Scientist: The target is a DUF86 domain-containing protein from an unclassified Rhizobium.

Target sequence: MSASKAPLLRLRHIRDELDWILPTFHDVSFESFAADIVQIRAAERGLLIISEAAKALPIDMLDSYPQIEWHAVRSIGNLLRHEYERVEPRTLWRTVTVSLPRLSVVIDKMLADQAG

Starting minibinder: DEAEELLEDLERAARSGGPLNALLFVFAYGVTNELDDLDEIERLLAAMRINHEHLKEFAERDGDPDDIAAAEHQRRQIEAYERRRERLRRERR

The two are predicted to dock like this:
């Protein structure tokens, strides 16, 4: 498989996760989110998959989209695996309701740029 | 006030959270880069310094280049806001 297809595959993996995350958490209140362990686990799982896919993207590509702090995105998975006992639900909620929509815009731009 | 609510959430997360909370705020917080109120900047800086310590400690423990770079990014944000604070202080004189 040519190396030129691997970045597209990883970008599509991120897009696929965002395609279910964004509508799932759209208009979800913090109170509803924090009371629902299924939503918390889904958000954590989605972030892990996004983080792992971002780790597989070429650094040179990521440097072209500095509006996202890619080292932070790539680092999320490391912390999730270390089993820290206190995940603050409000921080997670802001991530899926505010930060991930911003990432989605950049992912779409990256996908469009790769298709050219 | 949406800015006040965000600052309160950031302060709470910094005091009770670990490096994951710090990292998620590095990811999110670039959106609020137009603070002009000295009190808000002081509160932001206090929270960012706590977050930076969390990120630095984690990066030292695991040695991963992404974790090191995330901690360094937080340090650069702190320095940028320190310069903004000093600029605003001079303007008040």
């Amino acid at each position: 498989m040519s190396a030129s297809k691997a970045p597209l595959l990883r970008l599509r993996h991120i897009r696929d996760e965002l395609d279910w995350i964004l509508p799932t958490f759209h208009d979800v209140s913090f109170e509803s989110f924090a009371a629902d362990i299924v939503q918390i686990r889904a958000a954590e799982r989605g972030l892990l998959i996004i983080s792992e896919a971002a780790k597989a993207l070429p650094i040179d590509m990521l440097d072209s989209y500095p509006q996202i702090e890619w080292h932070a995105v790539r680092s999320i998975g490391n912390l999730l695996r270390h089993e820290y006992e206190r995940v603050e639900p409000r921080t997670l909620w802001r991530t899926v309701t505010v930060s991930l929509p911003r990432l989605s815009v950049v992912i779409d731009k990256m996908l469009a740029d790769q298709a050219g | 006030d949406e800015a006040e609510e965000l600052l309160e959430d950031l302060e709470r997360a910094a005091r009770s959270g670990g490096p994951l909370n710090a990292l998620l705020f590095v990811f999110a917080y670039g959106v609020t880069n137009e603070l002009d109120d000295l009190d808000e900047i002081e509160r932001l800086l206090a929270a960012m310094r706590i977050n930076h310590e969390h990120l630095k400690e984690f990066a030292e423990r695991d040695g991963d280049p992404d974790d090191i770079a995330a901690a360094e990014h937080q340090r650069r944000q702190i320095e940028a806001y320190e310069r903004r604070r000093e600029r605003l202080r001079r303007e008040r004189r």

Everything discussed here, structures and outcomes alike, comes from computer prediction, and real binding may differ.

The first candidate is R61M+A69L. Binder R61, in helix 3, has no lasting target contact, while A69, in helix 4, rests against target H71. What happens?

Colleague: Computed binding is about the same, so the starting design remains the template, the best design so far. M61 reaches target H82 and L69 still meets H71, but binder D9 loses some contact with target R94. The extra hydrophobic bulk seems to add little.

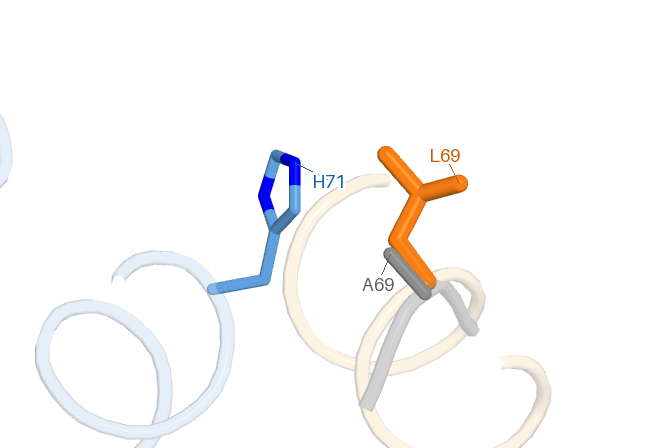
A69L beside target H71, with the old side chain in gray, the new one in orange and target residues in blue. Throughout, dashed lines are the polar contacts of just the one model drawn; the text counts only contacts that most of the models share.

Scientist: What about F58K+D66G? F58, in helix 3, lies against target N78, L79 and H82. D66, in helix 4, touches target R74 and S75, with a salt bridge to R74 and a hydrogen bond to H71.

Colleague: That is a large predicted loss, and the binder can no longer be placed reliably. Removing an aromatic contact and a charge pair together probably costs too much, and glycine may also loosen the helix.

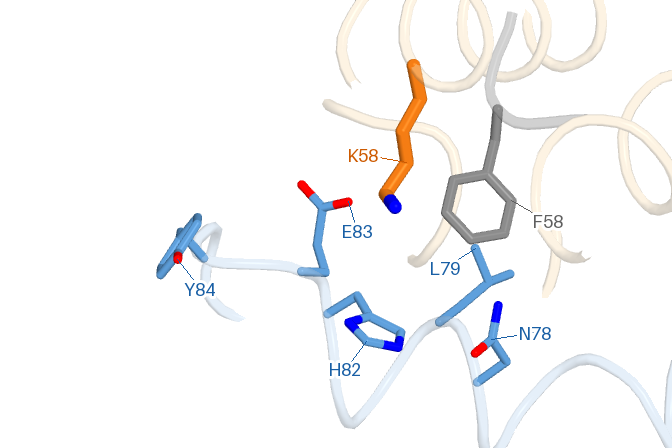
F58K with target N78, L79, H82, E83 and Y84.

Scientist: S16L+D66Q changes that aspartate again, along with the helix 1 serine that hydrogen-bonds to target E88. How does it fare?

Colleague: It ranks lower. L16 touches E88 without the hydrogen bond. Q66 stays against target R74 and makes a backbone hydrogen bond with S75, but a neutral amide cannot form the salt bridge. That may be the cost, though nearby binder F58 and D67 also lose contacts.

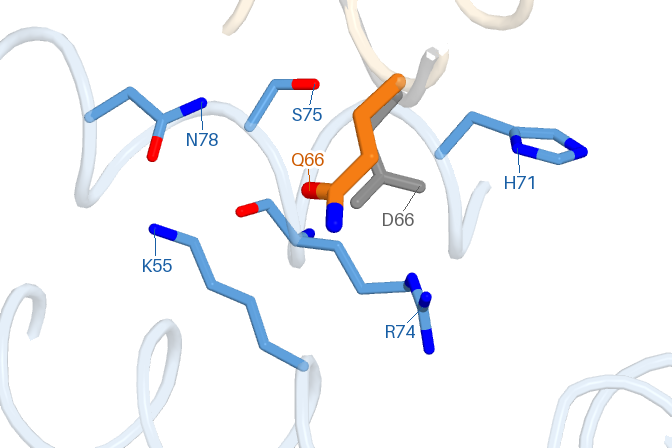
D66Q with target K55, H71, R74, S75 and N78.

Scientist: And E5M+N21K? E5, in helix 1, only grazes target R94. N21, in helix 2, sits against target E88 and T91, hydrogen-bonding to T91 and to the backbone of R86 and E88.

Colleague: This is expected to be a weaker binder. M5 remains peripheral, and K21 finds no stable partner. Lysine is probably too long to reproduce asparagine's close hydrogen bonds.

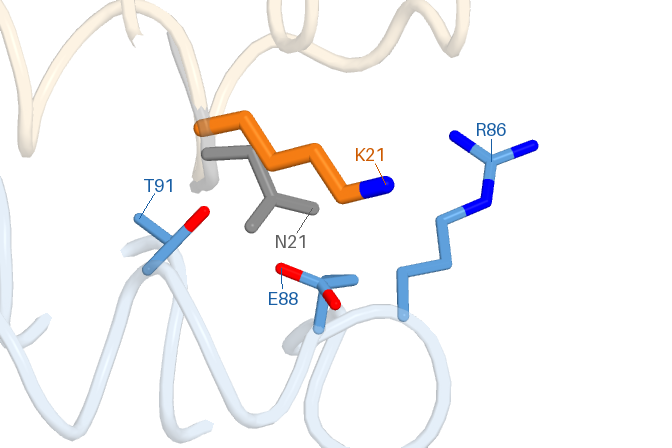
N21K with target R86, E88 and T91.

Scientist: L23F+D66Q pairs the glutamine at 66 with a change in helix 2, where L23 nestles against target A72, S75, I76 and L79. What is predicted?

Colleague: Computed binding goes down. F23 keeps target I76 but otherwise turns toward L47, V87 and T95. Q66 hydrogen-bonds to target R74 without pairing charges. Both candidates carrying D66Q fall back, which casts suspicion on it, although the ring may contribute.

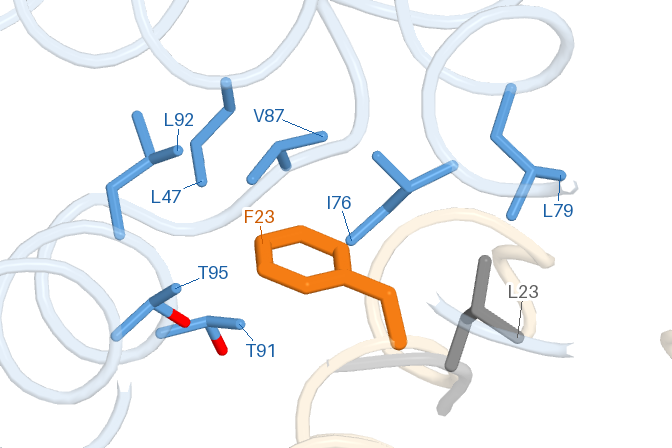
L23F with target L47, I76, L79, V87, T91, L92 and T95.

Scientist: L20V+L23V shortens that leucine and its helix 2 neighbor L20, which touches target L79 and V87. Does it matter?

Colleague: The ranking hardly moves, and the template stays. V20 keeps those partners and adds target L80, while V23 retains A72, I76 and L79. This hydrophobic patch apparently accepts smaller branched side chains.

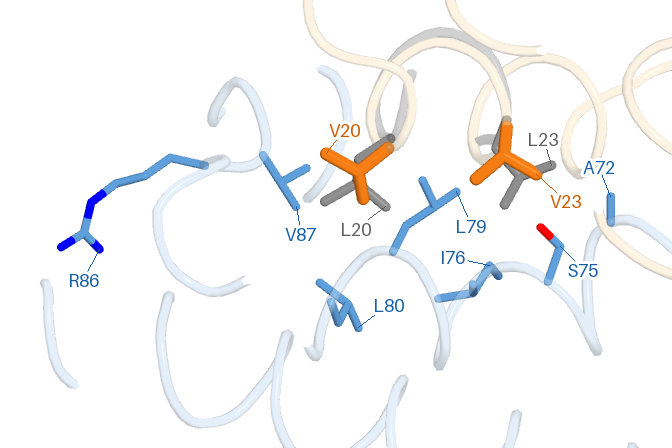
L20V and L23V with target A72, S75, I76, L79, L80, R86 and V87.

Scientist: What of E5R+F58Y? It reverses the charge near target R94 and adds a hydroxyl to the ring that lies on target N78, L79 and H82.

Colleague: No real change is predicted. R5 comes near the like-charged target R90, Y58 keeps only L79, and binder D67 lets go of N78. New contacts, from binder R12 to target E88 and binder Y29 to target R94, may compensate.

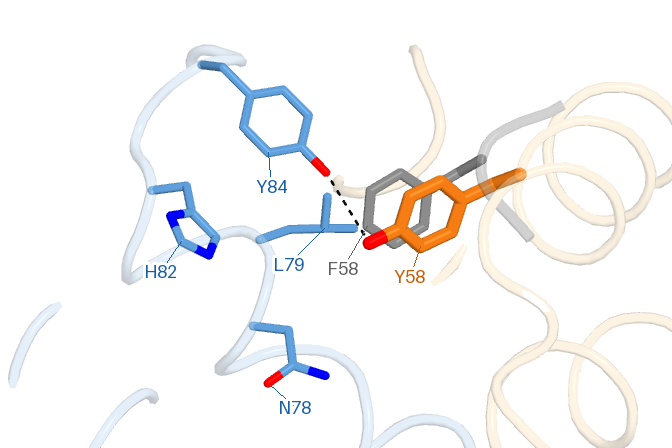
F58Y with target N78, L79, H82 and Y84.

Scientist: Next is L24A+A69T. L24, in helix 2, fits against target I76, T91 and T95, and A69 rests on target H71. What follows?

Colleague: The pair is expected to hurt. Neither new residue holds a contact, and the binder shifts, separating its L20 from target L79 and breaking D66's hydrogen bond to H71. Alanine probably leaves unfilled the space that leucine occupied.

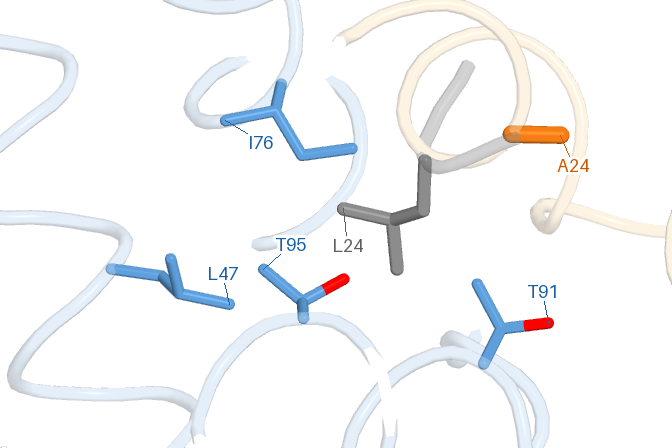
L24A with target L47, I76, T91 and T95.

Scientist: How about L6I+D9S, in helix 1? L6 leans on target R94, and D9 forms salt bridges with target R90 and R94.

Colleague: It ranks about level with the template. Both new residues merely brush the target, while binder R12 gains a salt bridge to E88 and binder N21 a hydrogen bond to E85. D9's bridges look replaceable, perhaps because exposed charge pairs compete with water.

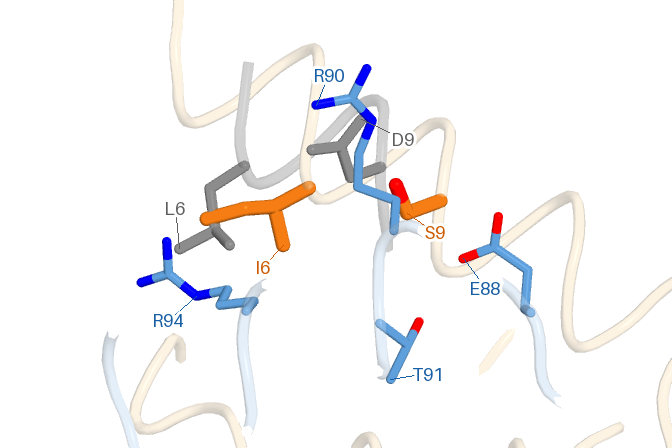
D9S and L6I with target E88, R90, T91 and R94.

Scientist: V26I+A28V enlarges two helix 2 residues. V26 skims target E69 and A72, and A28 skims target S99 and R102. What comes of that?

Colleague: Computed binding is essentially unchanged. I26 settles against E69 and A72, and V28 meets target R94 and T95. Binder F58 and D67 lose some contact, which may cancel any benefit.

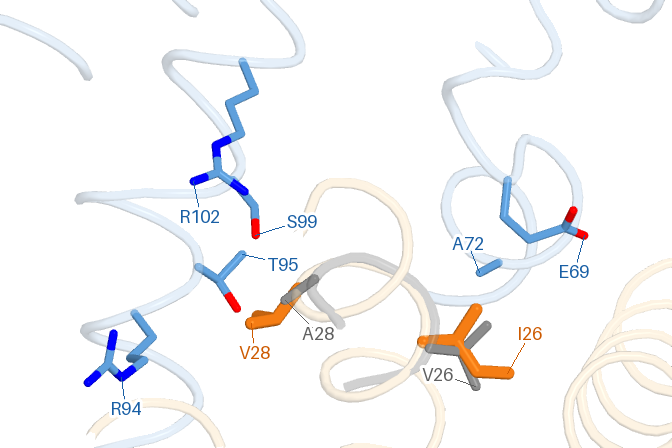
A28V and V26I with target E69, A72, R94, T95, S99 and R102.

Scientist: D66E+A70G lengthens the acid that pairs with target R74 and trims a helix 4 alanine lightly touching target H71 and A72. And the result?

Colleague: Neither a gain nor a loss is predicted, so the template stands. E66 gives up the hydrogen bond to H71 but keeps the R74 salt bridge, and G70 stays marginal. Set beside the glutamine candidates, this suggests that negative charge matters more than exact length.

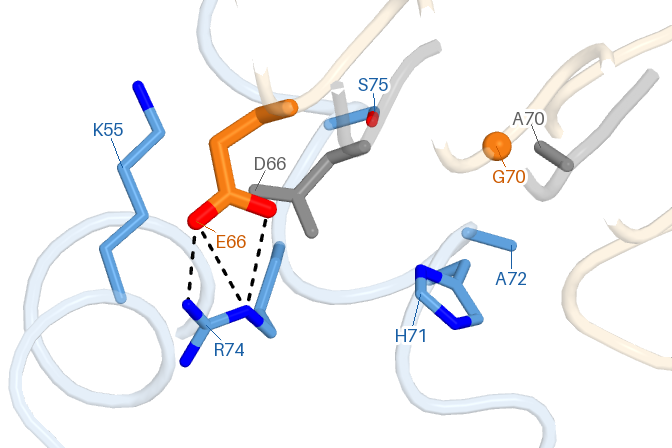
D66E and A70G with target K55, H71, A72, R74 and S75.

Scientist: S16D+N21R changes the serine and the asparagine that both hydrogen-bond around target E88. Where does it rank?

Colleague: Below the template. D16 loses contact, possibly repelled by E88. R21 forms a salt bridge with target E85 but abandons asparagine's hydrogen bonds. As with lysine, a long side chain seems ill suited to this spot.

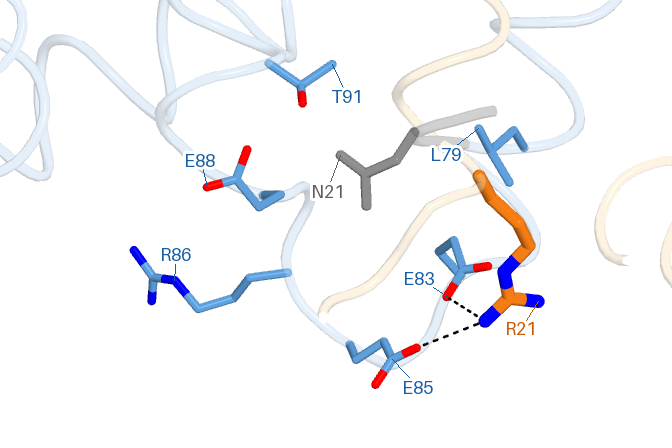
N21R with target L79, E83, E85, R86, E88 and T91.

Scientist: And P19A+N21T? P19, early in helix 2, touches target L79, and N21 bonds to target T91 and the loop holding R86 and E88.

Colleague: This is a predicted gain and becomes the template. A19 still touches L79 and adds a backbone hydrogen bond to target E85, plausibly because alanine has the amide hydrogen that proline lacks. Compact T21 stays against E88 and T91 and bonds to E88's backbone. Binder L24 also reaches target L92, and binder D64 pairs with target K55. Either mutation could be responsible.

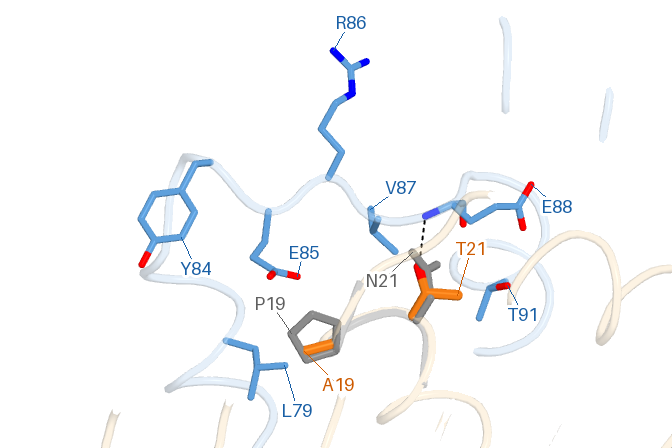
N21T and P19A with target L79, Y84, E85, R86, V87, E88 and T91.

Scientist: From that template, T21S+L24A takes a methyl group off the threonine beside target E88 and T91, and cuts back the leucine touching target I76, T91 and L92. What happens?

Colleague: Computed binding drops sharply. Both new residues only graze T91. Binder A19 loses its bond to target E85, and binder F27 its contact with target L100. With L24A in a second losing candidate, missing hydrophobic bulk is a likely cause, though serine may share the blame.

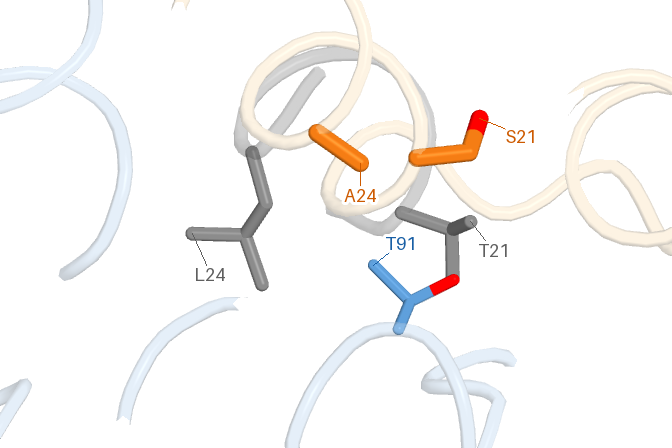
L24A and T21S near target T91, with the old binder superimposed on the new pose.

Scientist: What about A19V+F25Y, both in helix 2? A19 touches target L79 and bonds to E85 through the backbone, while F25 rests on target T91.

Colleague: It is expected to be a much weaker binder. V19 hardly reaches L79 and loses the E85 bond, Y25 moves to target R94, and binder T21 comes away from E88. Valine's branching or tyrosine's hydroxyl may disturb the fit against that loop.

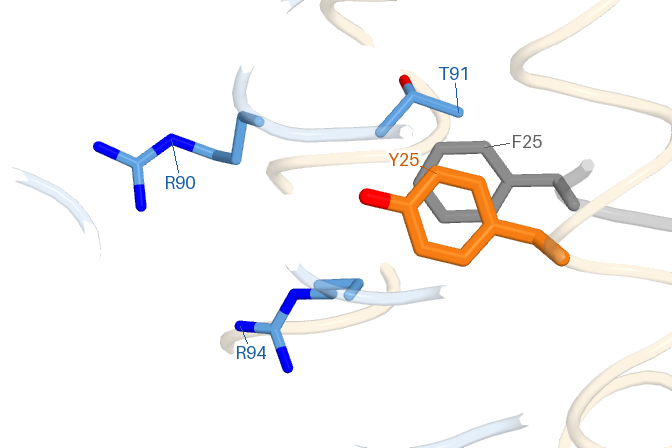
F25Y with target R90, T91 and R94.

Scientist: Then A13P+D66P. A13, in helix 1, lightly contacts target E88 and T91. D66 now bridges target K55 as well as R74, and still meets H71 and S75. What is the prediction?

Colleague: A large loss, with no trustworthy placement of the binder. Proline cannot donate a backbone hydrogen bond, so it may distort either helix, and the charge at 66 disappears too.

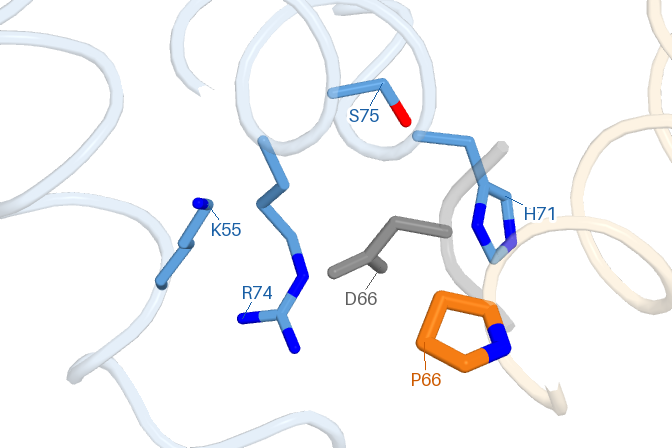
D66P with target K55, H71, R74 and S75.

Scientist: How does S16Y+N33D do? In this template S16 only brushes target E88, and N33, in a binder loop, has no regular target partner.

Colleague: It ranks higher and is the new template. Y16 skims target R86 and E88, and D33 makes no lasting contact. Some interactions even vanish, including binder A19's with target L79, so the contacts don't explain the predicted gain.

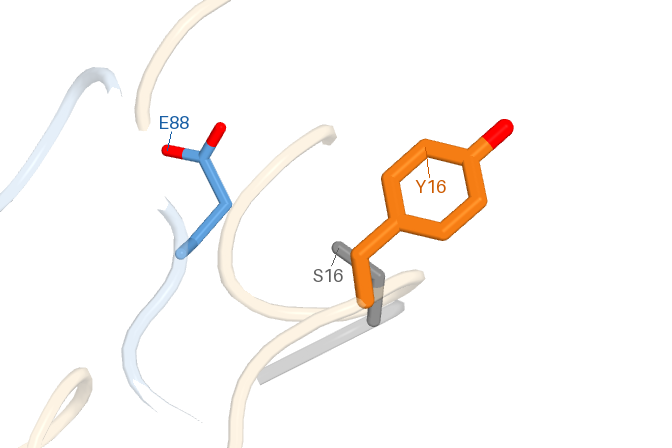
S16Y beside target E88.

Scientist: And R12Q+D66S? R12, in helix 1, lies against target E88, close to the like-charged R90. D66 holds target H71, R74 and S75.

Colleague: That is expected to hurt badly. Q12 and S66 keep only glancing contacts. Any relief of repulsion from R90 seems outweighed, probably by the lost R74 salt bridge, though R12's contact with E88 may count too.

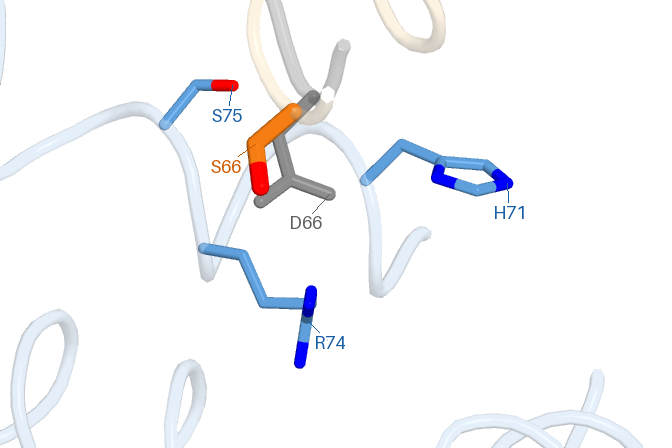
D66S with target H71, R74 and S75.

Scientist: Which design is best overall?

Colleague: The one carrying S16Y+P19A+N21T+N33D. It ranks far above the start, and its interface is predicted with confidence.

Final sequence: DEAEELLEDLERAARYGGALTALLFVFAYGVTDELDDLDEIERLLAAMRINHEHLKEFAERDGDPDDIAAAEHQRRQIEAYERRRERLRRERR

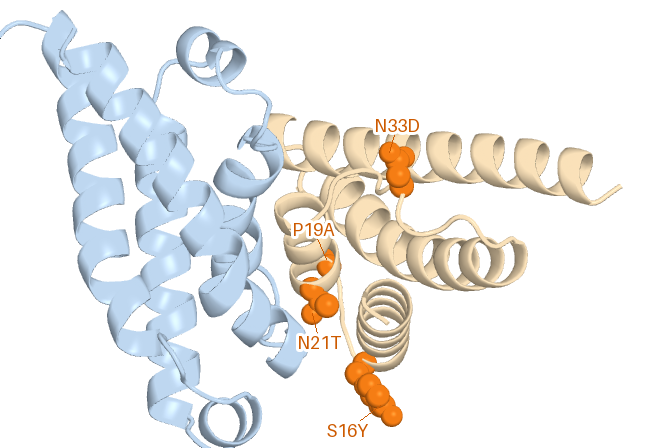
The whole final complex, with the target in pale blue, the binder in pale orange and side chains that differ from the start as orange spheres.

Scientist: So what does this target want from a binder?

Colleague: The predictions favor a hydrophobic face on helix 2, with binder L20, L23, L24 and F27 covering the target surface around I76, L79, V87 and L92. Valine is tolerated at 20 and 23, whereas 24 appears to need leucine's bulk. F27, which reaches target L100 and L103, is never varied, so its importance is inferred from contacts alone.

Beside the target's E85 to E88 loop, they favor alanine at binder 19 together with a compact hydrogen-bonding residue at 21, preferably threonine. Binder 58 suits an aromatic ring against target L79. Binder 66 suits aspartate or glutamate facing target R74, and every candidate without that charge ranks lower. The salt bridges of binder D9 look less essential.

Since the mutations all come in pairs, individual blame is uncertain, but the predictions argue against lysine or arginine at 21, alanine at 24, a neutral residue at 66, A19V combined with F25Y, and new prolines in the helices.